Student: The target is the Rhodanese-like domain-containing protein from Marinigracilibium pacificum.
Target sequence: MGIFSSNAQSEVQSTSFNFLLKTMLEHSVEEINADEALRRPDALFLDTRTFDEFAVSHIPASNWVGYEEFELEKLEDVNKETTIIVYCSIGYRSEKITEKLVEAGFTNVYNLYGGIFEWVNRSYPIVDSYGNPTEQIHAYNRKWGVWLSRGEKIYQ
Starting binder, the first baseline: DDDDDEDEELIDRLLDYAIYFSNNGDFSDEALSSFQSLLEEVLERVDPDNEELKEAAALFAQAADNI

Predicted complex (target, then binder):
Amino acid sequence: MGIFSSNAQSEVQSTSFNFLLKTMLEHSVEEINADEALRRPDALFLDTRTFDEFAVSHIPASNWVGYEEFELEKLEDVNKETTIIVYCSIGYRSEKITEKLVEAGFTNVYNLYGGIFEWVNRSYPIVDSYGNPTEQIHAYNRKWGVWLSRGEKIYQ
Amino acid sequence: DDDDDEDEELIDRLLDYAIYFSNNGDFSDEALSSFQSLLEEVLERVDPDNEELKEAAALFAQAADNI
Repeated sequence: MGIFSSNAQSEVQSTSFNFLLKTMLEHSVEEINADEALRRPDALFLDTRTFDEFAVSHIPASNWVGYEEFELEKLEDVNKETTIIVYCSIGYRSEKITEKLVEAGFTNVYNLYGGIFEWVNRSYPIVDSYGNPTEQIHAYNRKWGVWLSRGEKIYQ
Repeated sequence: DDDDDEDEELIDRLLDYAIYFSNNGDFSDEALSSFQSLLEEVLERVDPDNEELKEAAALFAQAADNI
């Protein structure tokens, strides 16, 4: 008897990272795991980190929208049914931006659970500001950088 | 029982780390790595619904970080 793989629960590979995320996120919006996000390359990826974090590296073809800089009018030409995957370092900032998108009537939006940290921990591709593959990842700070298990951590 | 005492000591150590970090304590790589390893060890032995364990995670995440 097979087990149907349903992504009914959000998870990251590290047990301790998963516990931290379950405790600190509100889970107020739909969440998507990194493996499923990888299989949706047509999705509109929105990076809610600072521009300095984005400039180090980001998920390929991401659109930088920021957290403090975010404005709904940046998305005024985007159909409300468009698949949107919102991310930050771990999912905390992007959860709040995803809430704003839901309130604005977007119907197919997801918070990337574990953010770009989990994406990198799974060895998924990231690119620099020129679009070239890179191993460099902005780790936010030393405290949060412990949850990155891969990559060349940048703290500035 | 001896296992319960060890679990309580591990949780107490975990909480001590989290309190230390929340008071702008030492953020050395060694201290942070020890916290992460200890949390992994506790999670192998202790119910994740344990209130002190959740408090430790919340304290670690505490501060005005916009991570």
Everything said here about binding comes from computed structures and computed outcomes, not from measurements. The first variant carries one change in the binder's helix 2, Leu43 to Trp. How does it do?

Tutor: It is predicted to be strongly deleterious, so the baseline stays as it is. In the baseline, Leu43 sits against target Thr15, Ser16 and Phe19. With Trp43 the model finds no reliable placement for the new side chain, so its contacts can't be read. A likely reason is size: tryptophan is much bulkier than leucine, and this spot may not have room for it.

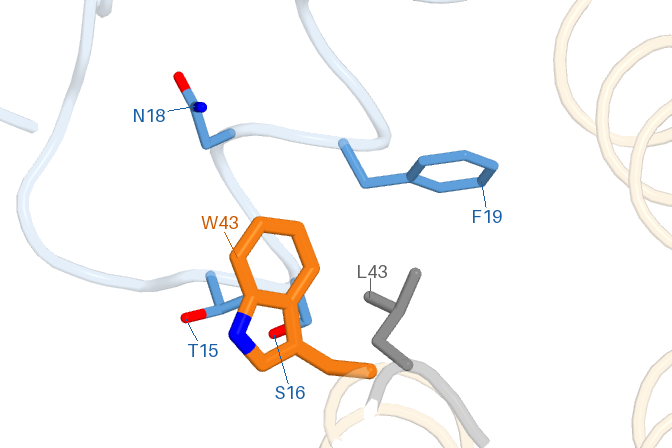
Close-up of Leu43 to Trp, laid onto the earlier design's pose, with the old side chain in gray, the new one in orange and target Thr15, Ser16, Asn18 and Phe19 in blue. These views use one predicted model apiece and draw its polar contacts as dashes; the text follows the consensus of the predictions, so the two can differ.

Student: Now helix 3 of the binder, with Ala58 to Gly. What does removing that methyl group do?

Tutor: Predicted binding is essentially unchanged, and the baseline stands. Ala58 only grazes target Thr23, and Gly58 makes no steady contact with the target at all. There was little to lose, which probably explains the flat result.

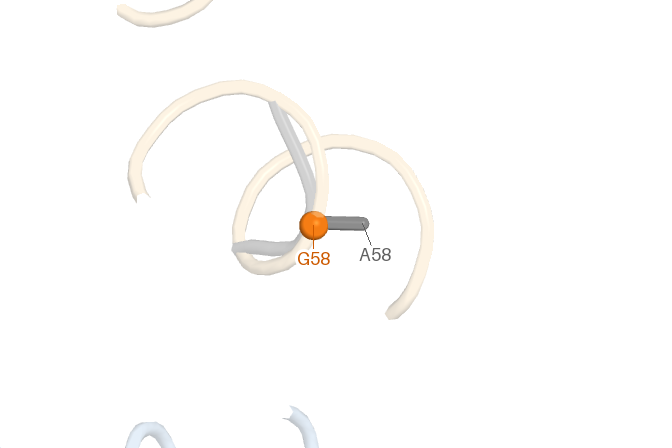
Close-up of Ala58 to Gly, with no target residue near enough to be drawn.

Student: The next variant changes the binder's C-terminal residue, Ile67 to Val. Both are greasy and branched, but valine is one carbon shorter. Does that matter?

Tutor: Hardly: the change is predicted to be neutral, and Ile67 is kept. Ile67 rests against target Ser89, Ile90, Tyr140 and Trp144, and its backbone hydrogen-bonds with target Arg93. Val67 gives up the Ser89 contact but keeps the other three, along with a backbone hydrogen bond to Arg93. The smaller side chain seems to preserve enough of the nonpolar contact.

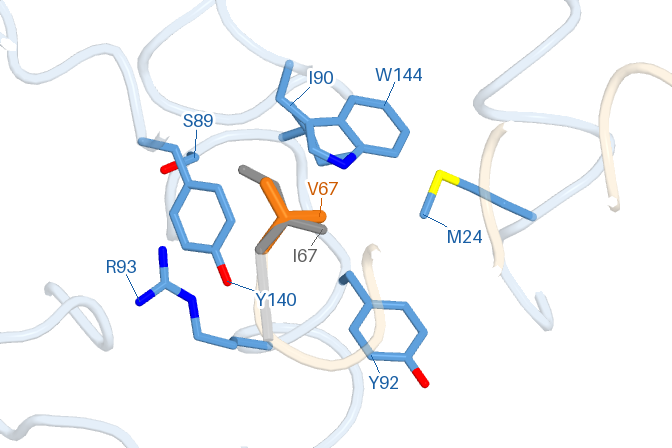
Close-up of Ile67 to Val, with target Met24, Ser89, Ile90, Tyr92, Arg93, Tyr140 and Trp144.

Student: This variant makes two changes at once: Phe27 to Tyr in a loop and Ala58 to Lys in helix 3. What happens to the pair?

Tutor: Predicted affinity increases, and both changes are carried forward, so the baseline now has Tyr27 and Lys58. Tyr27 keeps the contact that Phe27 had with target Lys143. Lys58 lies against target Thr23, which Ala58 scarcely reached; its longer side chain plausibly accounts for that. Elsewhere, the binder's Glu40 gains a hydrogen bond to the backbone of target Ser16. Because the two changes came together, neither can be given the credit.

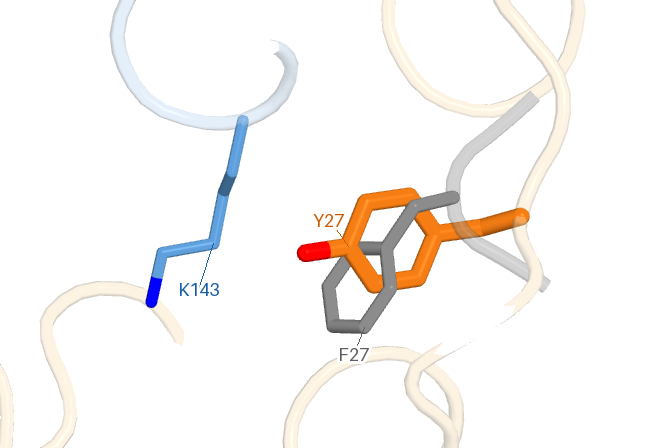
Close-up of Phe27 to Tyr, with target Lys143.

Student: From that new baseline, take Lys58 to Glu together with Asn66 to Asp, in the loop near the C-terminus. One reverses a charge and the other adds one. What is the effect?

Tutor: There is no real effect on predicted binding, and the baseline keeps Lys58 and Asn66. Glu58 still touches target Thr23, as Lys58 did. The backbone of residue 66 hydrogen-bonds to target Arg93 and Tyr140 in the baseline, and only the Tyr140 bond remains in the variant. Thr23 is uncharged, which may be why a side chain of either charge is accepted beside it.

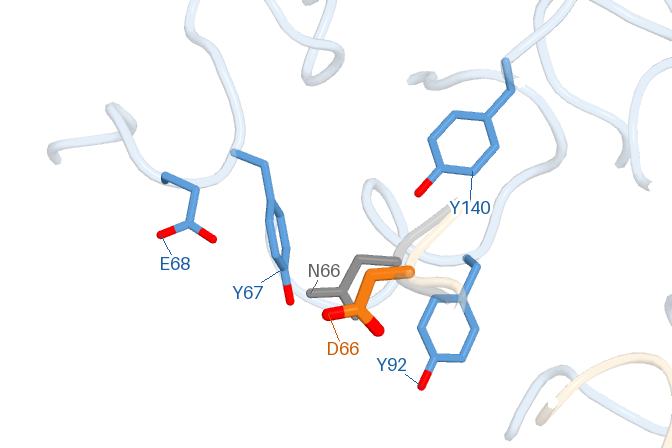
Close-up of Asn66 to Asp, with target Tyr67, Glu68, Tyr92 and Tyr140.

Student: Another pair: Leu43 to Phe in helix 2 and Lys58 to Leu in helix 3. Does a smaller aromatic ring fare differently from tryptophan at 43?

Tutor: No, this variant is predicted to be strongly deleterious as well, and neither change is adopted. The baseline's Leu43 contacts with target Thr15, Ser16 and Phe19, and its Lys58 contact with target Thr23, can't be compared with anything, because the model places neither new side chain reliably. Phenylalanine is still bulkier than leucine, so crowding at 43 remains a fair inference, but the pairing leaves the share of each change open.

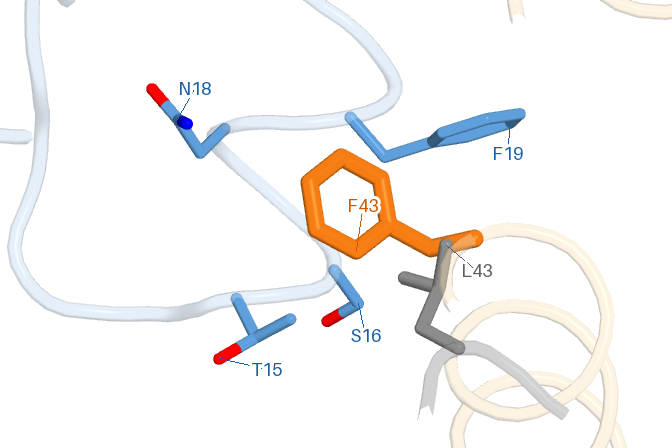
Close-up of Leu43 to Phe, with target Thr15, Ser16, Asn18 and Phe19.

Student: What about Asn66 to Asp by itself?

Tutor: Predicted affinity stays level, so Asn66 remains in the baseline. The backbone hydrogen bonds to target Arg93 and Tyr140 both survive. The new negative charge lies close to target Glu68, also negative, which is unfavorable in principle, but any penalty appears too small to show.

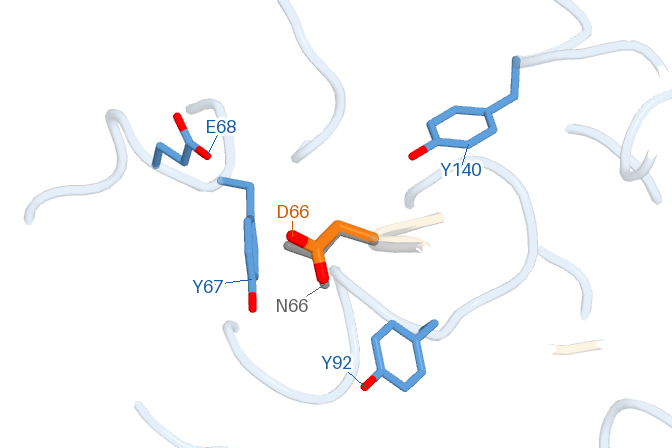
Close-up of Asn66 to Asp as a single change, with target Tyr67, Glu68, Tyr92 and Tyr140.

Student: Next is helix 2 again, Phe35 to Asp, a large aromatic side chain swapped for a small charged one. How does the variant fare?

Tutor: Predicted binding is greatly reduced, and Phe35 stays. Yet Phe35 has only a marginal contact with target Trp147, and Asp35 has no steady one. Other contacts shift: Leu39 and Pro48 of the binder lose target Phe19, and Glu40 loses its hydrogen bond to the backbone of target Ser16, while Phe21, Asn24 and Ala63 gain contacts with target Lys143 or Trp144. This mixture doesn't clearly explain so large a drop. Phe35 may matter more to the binder's own structure than to the target, but the contacts can't confirm that.

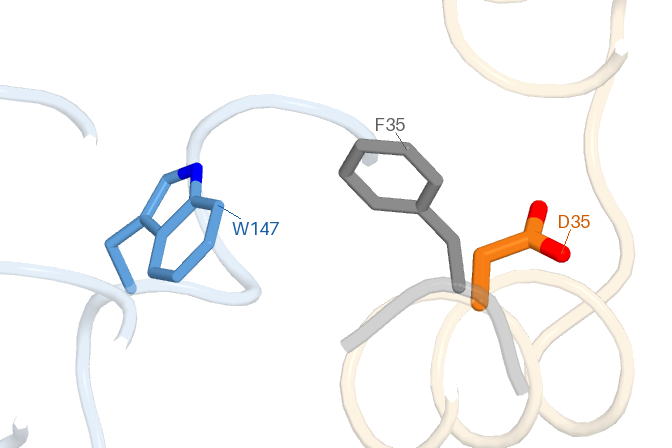
Close-up of Phe35 to Asp, with target Trp147.

Student: In the loop between helices 2 and 3, consider Pro48 to Ala. Is the proline needed?

Tutor: Apparently not: the change is predicted to be neutral, though the baseline keeps its proline. Pro48 touches target Phe19, and so does Ala48. A small nonpolar side chain seems to be enough there.

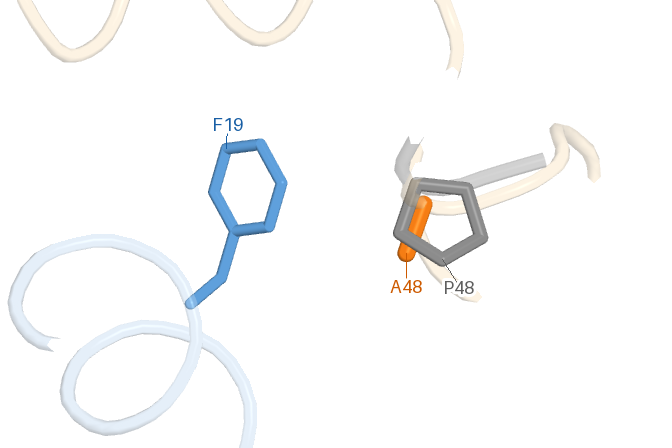
Close-up of Pro48 to Ala, with target Phe19.

Student: Back at position 43, this variant has Leu43 to Tyr. Could a hydroxyl group help next to target Thr15 and Ser16?

Tutor: The predictions say otherwise: the change is strongly deleterious, and Leu43 is retained. Once more the new side chain has no dependable modelled position, so the leucine's contacts with target Thr15, Ser16 and Phe19 have no readable replacement. Like tryptophan, tyrosine is a single change here and is larger than leucine, which fits the idea of limited space.

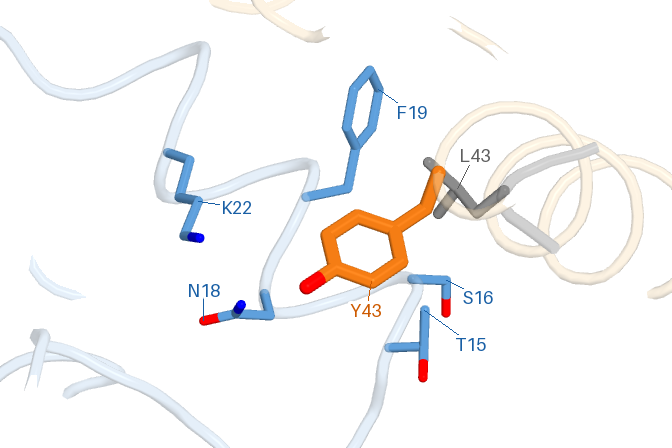
Close-up of Leu43 to Tyr, with target Thr15, Ser16, Asn18, Phe19 and Lys22.

Student: Now Gln36 to Val in helix 2. That exchanges a polar side chain for a nonpolar one. What comes of it?

Tutor: Predicted binding is improved, and Val36 joins Tyr27 and Lys58 in the baseline. Gln36 has a side-chain hydrogen bond to the backbone of target Val146 and also touches target Trp147. Val36 gives up the hydrogen bond and lies against both residues instead. A nonpolar side chain probably suits these nonpolar neighbors better. The gain comes despite Glu40 losing hydrogen bonds to target Ser14 and to the backbone of Ser16; meanwhile the backbone of Phe21 gains one to target Lys143, and Ile67 reaches target Tyr92.

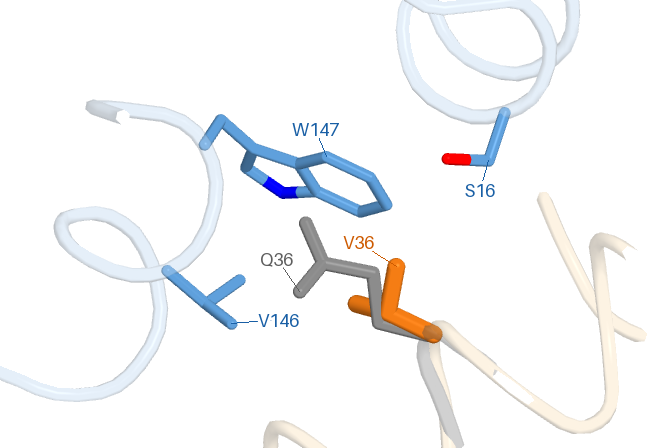
Close-up of Gln36 to Val, with target Ser16, Val146 and Trp147.

Student: With Val36 in place, try Phe60 to Val in helix 3. Does a smaller nonpolar residue work there too?

Tutor: It does not; predicted affinity decreases sharply, and Phe60 stays. Phe60 touches target Leu20, Lys143, Trp144 and Trp147, and its backbone hydrogen-bonds to Lys143. Val60 keeps only Leu20 and Trp144. Contacts from the binder's Phe21 and Leu32 to target Lys143, and from Lys54 to target Thr23, disappear too. Valine is probably too small to span the surface that the aromatic ring covers.

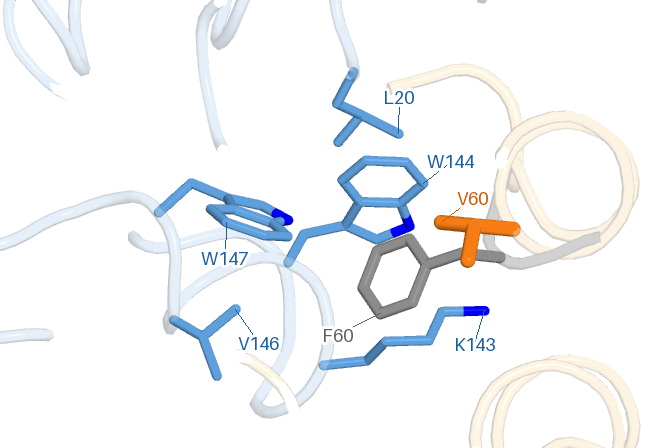
Close-up of Phe60 to Val, with target Leu20, Lys143, Trp144, Val146 and Trp147.

Student: Position 48 again, this time Pro48 to Glu. Does a negative charge find a partner?

Tutor: It finds one, but the change is still predicted to be neutral, and Pro48 remains. Glu48 keeps the contact with target Phe19 and adds a salt bridge to target Lys22. Opposite charges should attract, but the benefit may be offset by the cost of pulling both away from water.

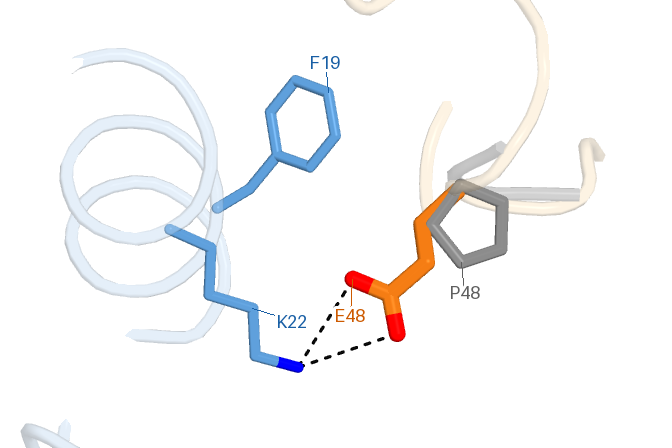
Close-up of Pro48 to Glu, with target Phe19 and Lys22.

Student: The next pair is Gly25 to Asp, in the loop after helix 1, and Glu40 to Asp in helix 2. The second keeps the charge but shortens the side chain. What is the result?

Tutor: The pair is predicted to be deleterious, and the baseline keeps Gly25 and Glu40. Neither Gly25 nor Asp25 has a steady target contact. Glu40 hydrogen-bonds to target Ser16 and rests against it; Asp40 hydrogen-bonds to both the side chain and the backbone of Ser16, but no longer rests against it. Tyr27 gains contacts with target Arg142, while the backbone of Phe60 loses its hydrogen bond to Lys143. These gains and losses don't settle which change does the harm.

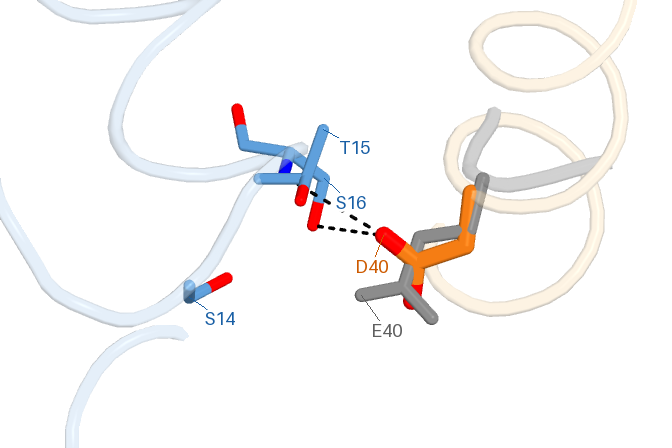
Close-up of Glu40 to Asp, with target Ser14, Thr15 and Ser16.

Student: Gly25 to Asp also appears with Asp16 to Ser, in helix 1. Is that combination any better tolerated?

Tutor: Predicted binding is reduced here as well, so both original residues stay. Position 16 has no steady target contact before or after, and Asp25 only brushes target Arg142. Again Tyr27 gains contacts with Arg142 and the backbone of Phe60 loses its bond to Lys143. Phe60 also loses target Trp144, and Asn66 its backbone bond to Arg93. Asp25 is common to both poorer variants, which raises suspicion, but it was never tested alone.

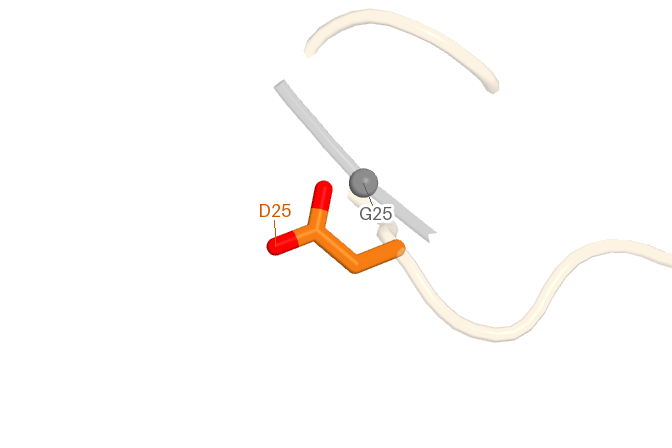
Close-up of Gly25 to Asp, with no target residue near enough to be drawn.

Student: Asn66 to Asp and Ile67 to Val were each neutral alone. What if one variant carries both?

Tutor: Together they are predicted to be deleterious, and neither is taken up. Asp66 keeps its backbone bonds to target Arg93 and Tyr140 and also lies against Arg93. Val67 keeps Ile90, Tyr140, Trp144 and the backbone bond to Arg93, but lacks the contacts Ile67 has with Ser89 and Tyr92. Phe21 loses its backbone bond to Lys143. Small losses may add up, but the single changes were tried on earlier baselines, so the comparison isn't exact.

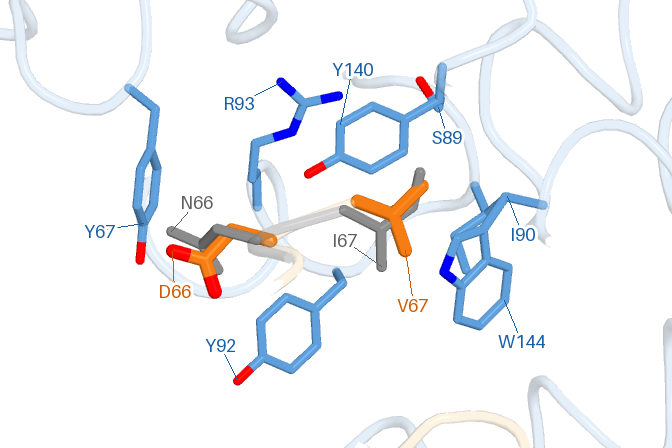
Close-up of Asn66 to Asp and Ile67 to Val, with target Tyr67, Ser89, Ile90, Tyr92, Arg93, Tyr140 and Trp144.

Student: Which design does that leave as the best?

Tutor: The baseline with Phe27 to Tyr, Gln36 to Val and Ala58 to Lys, which is predicted to bind better than the starting design.
Final binder: DDDDDEDEELIDRLLDYAIYFSNNGDYSDEALSSFVSLLEEVLERVDPDNEELKEAAKLFAQAADNI

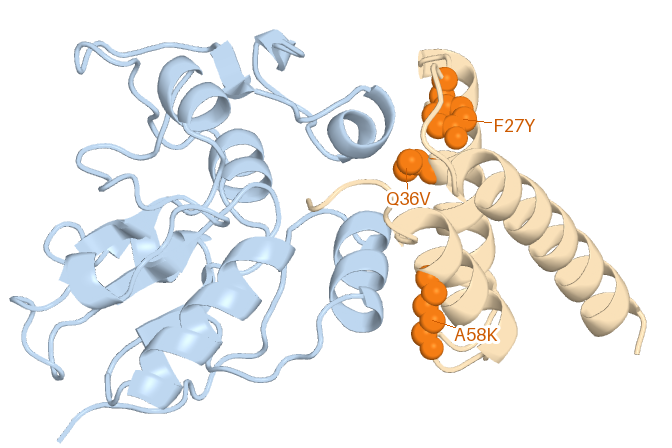
The whole final complex, with the target in pale blue, the binder in pale orange and the side chains that differ from the start as orange spheres.

Student: So what does this target want from a binder?

Tutor: The predictions favor a mostly nonpolar face with a few well-placed polar contacts. At 43, they favor leucine against target Thr15, Ser16 and Phe19; tryptophan and tyrosine each fail alone, and phenylalanine fails in a pair. At 60, they favor a large aromatic side chain across Leu20, Lys143, Trp144 and Trp147, since valine falls well short. At 36, nonpolar valine beside Val146 and Trp147 is preferred to glutamine.

Student: And the more forgiving positions?

Tutor: Position 48 accepts proline, alanine or glutamate, all touching Phe19. At 67, isoleucine or valine serves, and at 66, asparagine or aspartate, though the predictions disfavor changing both together. Tyr27 and Lys58 are favored as a pair, with their separate shares unknown.

Student: What should a designer avoid?

Tutor: Bulky aromatics at 43, a shrunken side chain at 60 and aspartate at 35, even though Phe35 hardly meets the target. Aspartate at 25 is best treated with caution, since both variants carrying it did worse alongside another change. Asp29, which forms a salt bridge with target Arg142, and Leu32, which lies against Arg142, Lys143 and Val146, look useful in the model, but no variant tests them.